User: Which surface of heat shock protein 15 does this antibody Fv cover?
Target: MPQADDSKPRLDKWLWAARFFKTRSLAKQAVEGGKVHYNGARTKPSKEPKVGDLLKIRQGLDDLEVEIVAISEQRRGAPEAQRLYRESDTSIKKREAAAAQRKALRGNSPATAGRPTKKQRRDIRHFHDQNH
Starting Fv: VH: EVQLVQSGAEVKKPGSSVKVSCKASGGSFRNYPYSWVRQAPGQGLEWMGGIVPIYGITNYAQKFQGRVTITADESTSTAYMELSSLRSEDTAVYYCARAVFFYQGADSWGQGTLVTVSS VL: NFMLTQPHSVSESPGKTVTISCTRSSGDSDIRPVYWYQQRPGSAPTTVIYRNDERPSGVPDRFSGSIDSSSNSASLTISGLKTEDEADYYCQSLDSSLLADVFGGGTKLTVL

Predicted starting complex, target first:
Amino acid sequence: MPQADDSKPRLDKWLWAARFFKTRSLAKQAVEGGKVHYNGARTKPSKEPKVGDLLKIRQGLDDLEVEIVAISEQRRGAPEAQRLYRESDTSIKKREAAAAQRKALRGNSPATAGRPTKKQRRDIRHFHDQNH
Amino acid sequence: EVQLVQSGAEVKKPGSSVKVSCKASGGSFRNYPYSWVRQAPGQGLEWMGGIVPIYGITNYAQKFQGRVTITADESTSTAYMELSSLRSEDTAVYYCARAVFFYQGADSWGQGTLVTVSS
Amino acid sequence: NFMLTQPHSVSESPGKTVTISCTRSSGDSDIRPVYWYQQRPGSAPTTVIYRNDERPSGVPDRFSGSIDSSSNSASLTISGLKTEDEADYYCQSLDSSLLADVFGGGTKLTVL
Repeated sequence: MPQADDSKPRLDKWLWAARFFKTRSLAKQAVEGGKVHYNGARTKPSKEPKVGDLLKIRQGLDDLEVEIVAISEQRRGAPEAQRLYRESDTSIKKREAAAAQRKALRGNSPATAGRPTKKQRRDIRHFHDQNH
Repeated sequence: EVQLVQSGAEVKKPGSSVKVSCKASGGSFRNYPYSWVRQAPGQGLEWMGGIVPIYGITNYAQKFQGRVTITADESTSTAYMELSSLRSEDTAVYYCARAVFFYQGADSWGQGTLVTVSS
Repeated sequence: NFMLTQPHSVSESPGKTVTISCTRSSGDSDIRPVYWYQQRPGSAPTTVIYRNDERPSGVPDRFSGSIDSSSNSASLTISGLKTEDEADYYCQSLDSSLLADVFGGGTKLTVL
């Protein structure tokens, strides 16, 4: 088995490193299940991710559209993970609207309170604004 | 919606330089990439390079490497393209363009700036 | 490194449909998102299709885009042709190895 090559980075590892999925196995399953489109097409977990390519990612009830900005297979903290990609303003607005509608339909359930995403949302907004 | 307004037409001599400006209004400046594309008379569109102001990242087409410098001024929301060592074949309309992603195609175009290089 | 090849010109009558092709030259199996620009004589380009098949606000729905990964190509289709559609049309995609935009050579559409 070749062990000393300069292996190409893998999309499933990149998705995990970028914190779209909690584990590599979940990332692999999502790609195999067609929940990740690469440049508009279905793809494989072993696909080499490249800077400038586009991903559409189904994450639970949310759809995300992101551009790959950097390549890493190392999973670090959330701020570092967010530097690997840029999410479009349209994608952010769609997710926020859908979340608000789900909350309104379910009432004020406390079951999901406390998600600490203020910094993550602020960092994303630093790349986008003013498009309504 | 963003509007891109470019500086006026210029007539230059061979060997000189030109600096074209592209002012963005109606939206955020630093979070969007800006590209420069030129079009010689009767010719197609030719990408020269681009900048992502928030990261200061520039990329240049190999043909223009060493002659083109692309910069951005966040305080005036203005991108610039400077082309040095001008030759007559540099006569063209120079366009700036903005995208919503760093490495994707444009969603907005400036009106164009005619640069004429003649002796 | 790749090129985008377009037919030099196409023509068709008002009310008909035209398709303009954009073929990538490289053997790489990936098709990057493709963008289409319209340039009327004497005017700046405007974007009529981005990310393969999306229309910007204000672009008529008779403009549509598609990709065909098996032939490594993209297409711009304009139905219900109008004389105002007479223009040059350019496709564009990213060369991700160079992080450089690549434009097709352009197609002159004549509406007769």

Reply: It mainly covers a patch of strands and adjoining loops. The third VH loop lies along target residues Glu65 to Glu67, while VL reaches the stretch from Lys47 to Leu54. All structures and binding outcomes here are computed predictions, not measurements. Antibody residues carry a VH or VL label, and unlabelled residues are the target's. Numbering is sequential along each chain.

User: Relative to the starting design, would VH R30K be expected to raise or lower binding?

Reply: Neither; predicted binding stays about the same. The mutation keeps a positive charge in the first VH loop, where neither arginine nor lysine makes a lasting target contact. The starting design remains the current lead.

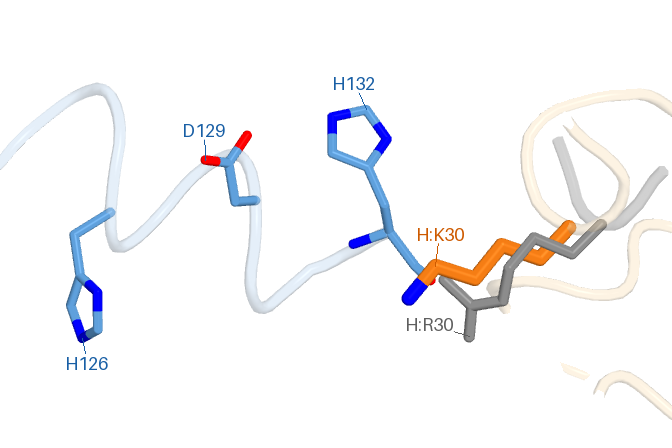
VH R30K is shown with target His126, Asp129 and His132, with the old side chain gray, the new one orange and target residues blue. Throughout, dashed lines are the polar contacts of just the one model drawn; the discussion ignores those that don't recur across predictions.

User: Would the VH N31K/V100D/F102R mutant outcompete the current lead?

Reply: No, it is predicted to lose. In the lead, VH Asn31 makes a backbone hydrogen bond to Arg86, VH Val100 grazes that arginine, and VH Phe102 rests against Val69 and Arg86. The mutant cannot be placed reliably. Three new charges around Arg86 may be hard to accommodate, but no single mutation can be blamed.

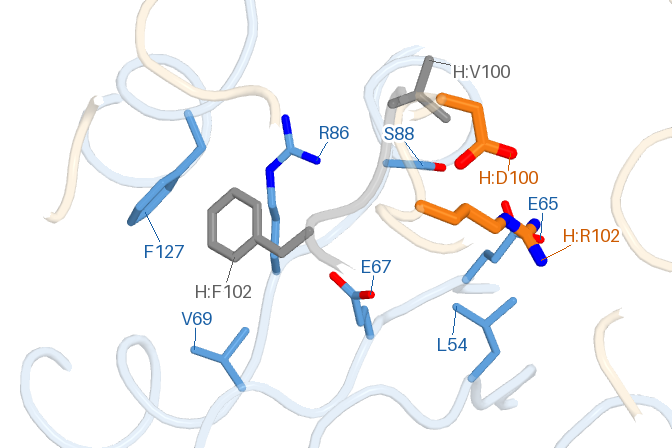
VH V100D/F102R is laid onto the lead's pose, with target Glu67, Val69 and Arg86.

User: Any binding penalty from VH F102D alone?

Reply: Yes, a predicted penalty. Besides its side-chain packing, VH Phe102 makes a backbone hydrogen bond to Glu67, and with aspartate no dependable pose emerges. A carboxylate probably sits poorly beside acidic Glu67 and nonpolar Val69, so the lead stands.

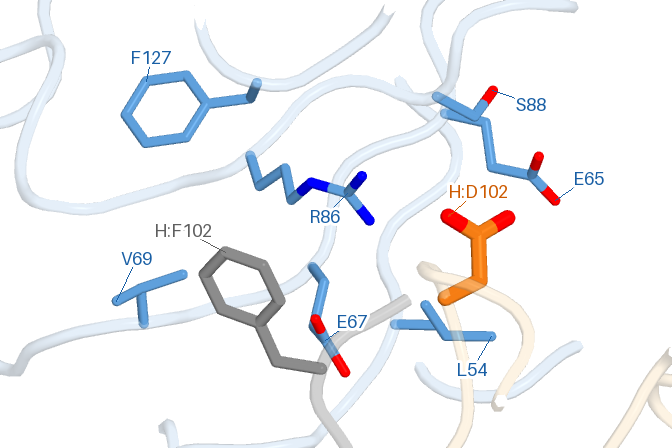
VH F102D is laid onto the lead's pose, with target Glu67, Val69 and Arg86.

User: Evaluate VL Y35F/R51H/L94K: better binder, worse binder, or equivalent?

Reply: A better binder, by prediction. In the third VL loop, VL Lys94 keeps leucine's contact with Gly52 and adds a salt bridge to Asp53. In the second, VL His51 trades arginine's salt bridge with Glu65 for a hydrogen bond and also meets Lys56. VL Phe35 gives up tyrosine's faint touch on Leu54.

The pose shifts, pairing VL Glu54 with Lys56 and separating VL Asp30 from Lys47. The new charge pairs may help, although the mutations' shares cannot be separated. This mutant becomes the current lead.

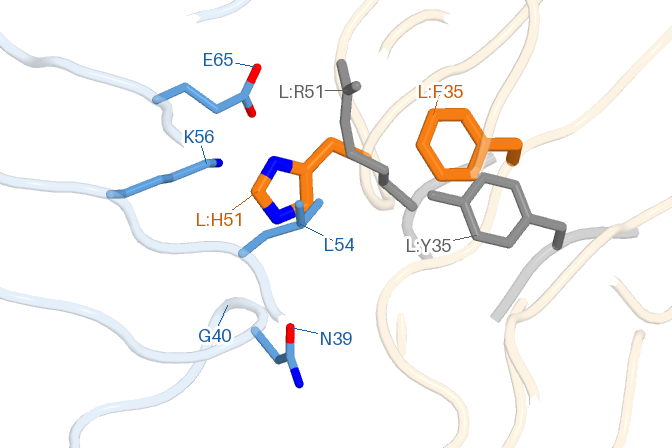
VL Y35F/R51H is shown with target Asn39, Leu54, Lys56 and Glu65.

User: I'm worried VH F102L with VL H51R/K94Y might wreck binding. Should I be?

Reply: No, it is predicted to enhance binding greatly. VL Tyr94 gives up the Asp53 salt bridge but lies against Val51 and Gly52 and hydrogen-bonds to the Val51 backbone, which seems to suit a ring bearing a hydroxyl. VL Arg51 restores the Glu65 salt bridge. VH Leu102 keeps the backbone bond to Glu67 without phenylalanine's packing, so a ring appears dispensable there.

The pose moves again, and VH Asn31 gains hydrogen bonds to Arg86 and the Glu87 backbone, while VH Tyr103 loses some packing. The gain belongs to the set, and all three mutations enter the current lead.

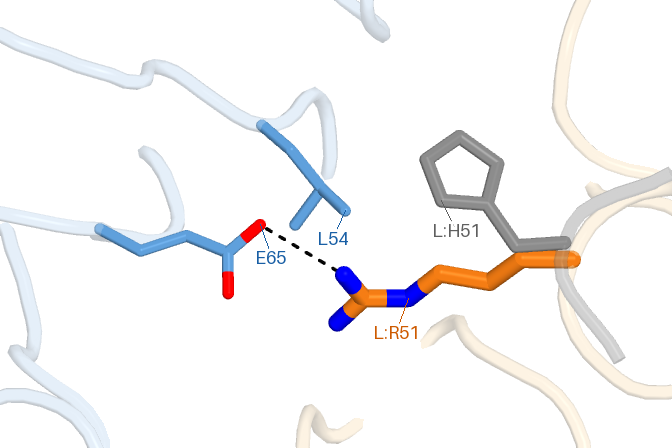
VL H51R is shown with target Leu54 and Glu65, the old binder laid onto the new pose.

User: Should VH Y103V go into the affinity-maturation round?

Reply: No; it is predicted to undermine binding severely. VH Tyr103 sits against Gly52 and bonds through its backbone to Glu67, whereas the valine mutant finds no convincing placement. A short, branched side chain may fail to reach Gly52 and may distort the third VH loop.

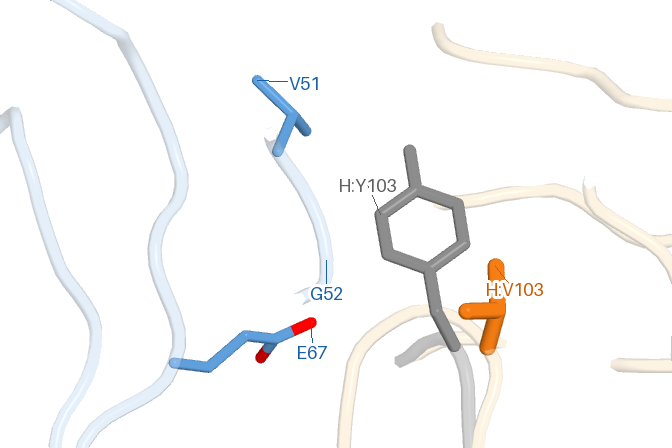
VH Y103V is shown with target Val51, Gly52 and Glu67.

User: Relative to the current lead, would VH Y55L with VL I31D/Y94L raise or lower binding?

Reply: Lower it sharply, according to the prediction. In the lead, VH Tyr55 leans on Arg86, VL Ile31 brushes Asn39, and VL Tyr94 holds Val51 and Gly52. The mutant's pose is uncertain. Losing two aromatic contacts could explain the drop, though this mutant cannot apportion it.

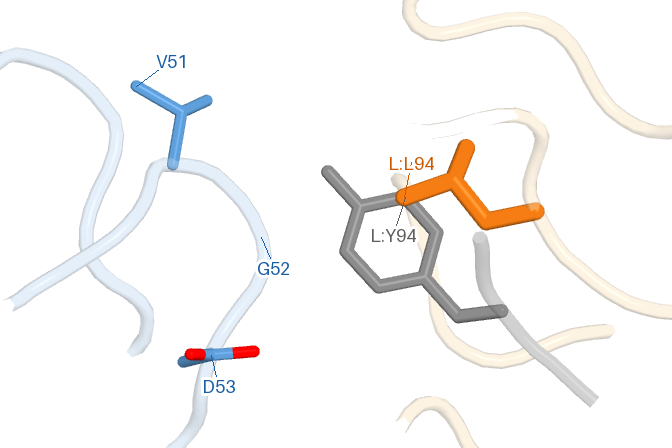
VL Y94L is shown with target Val51, Gly52 and Asp53.

User: Would VH Y32N/V52W with VL I31L outcompete the current lead?

Reply: Plausibly not; they are predicted to be evenly matched. In the second VH loop, VH Trp52 keeps valine's contact with Arg86 and extends to Ser88. VH Asn32 only skims Asp89, where tyrosine packs, and VL Leu31 stays as marginal to Asn39 as isoleucine.

VH Asn31 swaps its bonds to Arg86 and Glu87 for one to Asp89, while VH Tyr55 picks up the Glu87 backbone. Gains and losses may cancel, and the lead is unchanged.

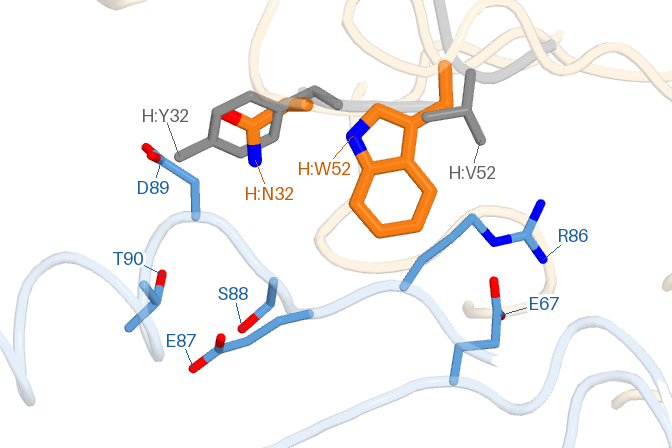
VH Y32N/V52W is shown with target Arg86, Glu87, Ser88 and Asp89.

User: Any binding penalty from VH P33A?

Reply: None; it's a predicted bonus. VH Pro33, in the first loop, presses on Arg86, which alanine hardly reaches. However, VH Phe101 now meets Arg86 and VL Arg51 meets Leu54, while VH Gln104 eases off Leu54. Removing the rigid proline ring may let neighbouring residues settle more favorably. The mutant becomes the current lead.

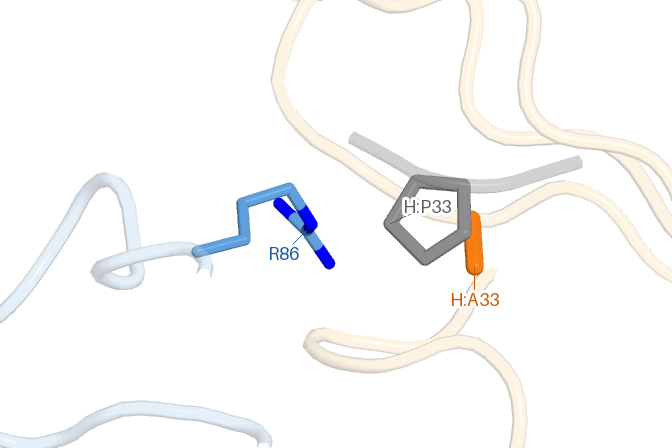
VH P33A is shown with target Arg86.

User: Evaluate VL Y94L alone: better, worse, or equivalent?

Reply: A far worse binder, as modelled. Leucine has neither the flat ring that covers Val51 and Gly52 nor a hydroxyl for the Val51 backbone, and no reliable pose results. The starting design does dock with leucine here, so the lead's shifted pose may depend particularly on tyrosine, which stays.

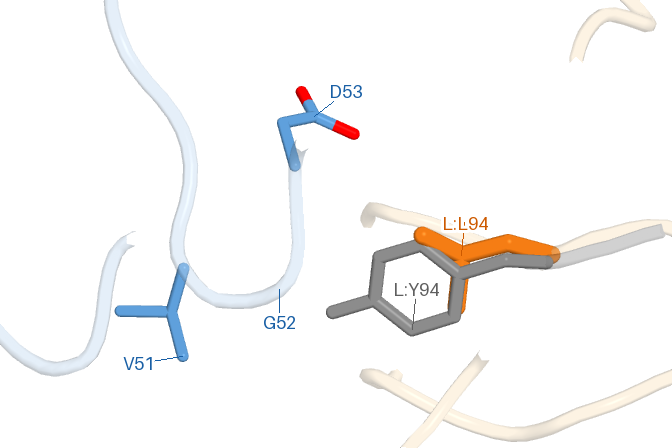
VL Y94L is laid onto the lead's pose, with target Val51, Gly52 and Asp53.

User: I'm worried VH S28E with VL P33S/S96E might wreck binding. Should I be?

Reply: Yes, binding is predicted to worsen greatly. In the lead, VH Ser28 hydrogen-bonds to Asp89, VL Pro33 rests on Asn39, and VL Ser96 lightly touches Lys50 and Val51. The mutant has no trustworthy placement. VH Glu28 might repel Asp89, and losing proline might loosen the first VL loop, but neither effect is isolated.

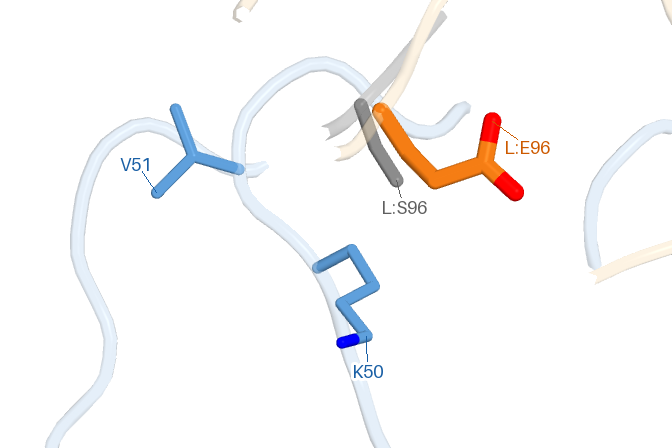
VL S96E is laid onto the lead's pose, with target Lys50 and Val51.

User: Should VH V52D/Q104D with VL Y94L go into the affinity-maturation round?

Reply: No; expected binding falls steeply. The mutations replace VH Val52 against Arg86, VH Gln104 at the fringe of Gly52 and Leu54, and VL Tyr94 on Val51, leaving the pose unresolved. VL Y94L causes a large predicted loss by itself, so this says little about either aspartate.

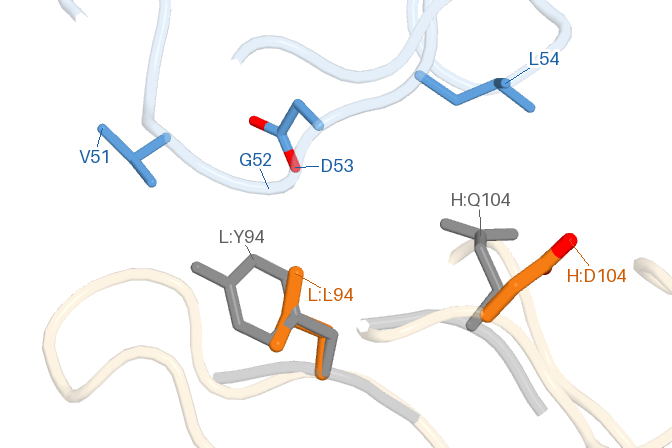
VL Y94L and VH Q104D are laid onto the lead's pose, with target Val51, Gly52, Asp53 and Leu54.

User: Would VH N31Y be expected to raise or lower binding relative to the current lead?

Reply: Lower it, by a wide predicted margin. VH Asn31 hydrogen-bonds to Arg86 and the Glu87 backbone, whereas tyrosine holds no stable contact. The pose shifts, parting VH Val52 from Arg86, VH Leu102 from Glu67 and VL Tyr94 from Val51. The bulky ring probably cannot fit where the small amide does, so asparagine stays.

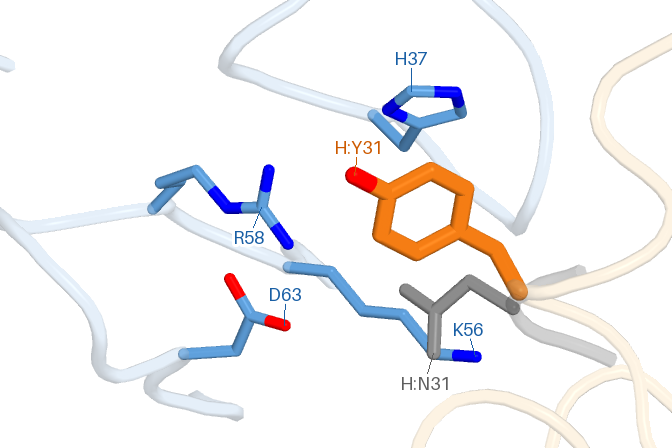
VH N31Y is shown with target His37, Lys56, Arg58 and Asp63, the old binder laid onto the new pose.

User: Would the VL S96L mutant outcompete the current lead?

Reply: No, it is predicted to lose badly. VL Ser96 makes only glancing contact with Lys50 and Val51, yet the leucine mutant has no settled pose. Those contacts do not explain so large a loss. The loop may need a small residue here, which would also fit the mutant containing VL S96E.

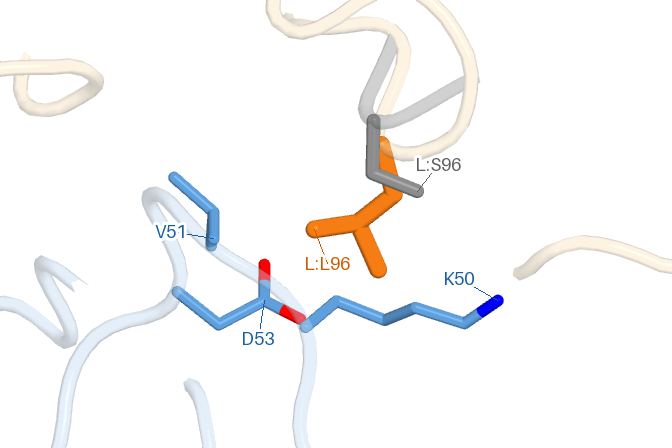
VL S96L is laid onto the lead's pose, with target Lys50, Val51 and Asp53.

User: Which design ranks highest overall?

Reply: The current lead, which is predicted to bind far better than the start. It carries VH P33A/F102L and VL Y35F/L94Y, with VL Arg51 back as it began.
Final Fv: VH: EVQLVQSGAEVKKPGSSVKVSCKASGGSFRNYAYSWVRQAPGQGLEWMGGIVPIYGITNYAQKFQGRVTITADESTSTAYMELSSLRSEDTAVYYCARAVFLYQGADSWGQGTLVTVSS VL: NFMLTQPHSVSESPGKTVTISCTRSSGDSDIRPVFWYQQRPGSAPTTVIYRNDERPSGVPDRFSGSIDSSSNSASLTISGLKTEDEADYYCQSYDSSLLADVFGGGTKLTVL

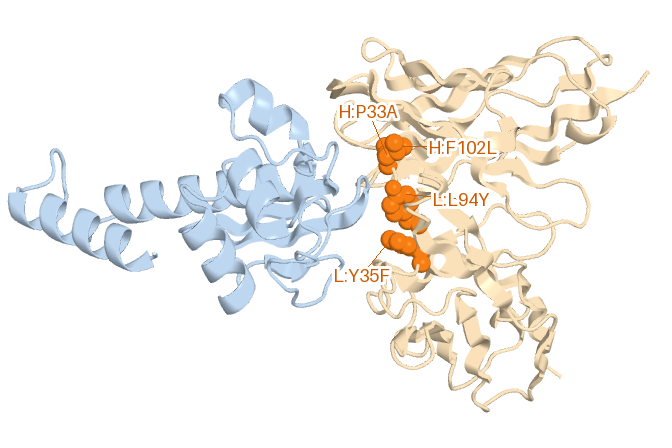
The final complex shows the target in pale blue and the binder in pale orange, with side chains that differ from the start as orange spheres.

User: What does this target want from a binder?

Reply: The predictions favor a third VH loop lying along the target's strands, with VH Phe101 spread over Leu54, Glu65 to Glu67, Arg86 and Ser88. VH Leu102 and VH Tyr103 bond through their backbones to Glu67, the former apparently suiting a nonpolar side chain and the latter an aromatic one.

On one flank, they favor a small amide at VH Asn31 for Arg86 and Glu87, and alanine over proline at VH position 33. On the other, they favor the ring and hydroxyl of VL Tyr94 on Val51 and Gly52. Salt bridges from VL Asp30, VL Arg32 and VL Arg51 to Lys47, Asp53 and Glu65 accompany these, though their individual worth is untested.

The predictions argue against aspartate at VH 102, valine at VH 103, leucine at VL 94, and bulky replacements for VH Asn31 or VL Ser96.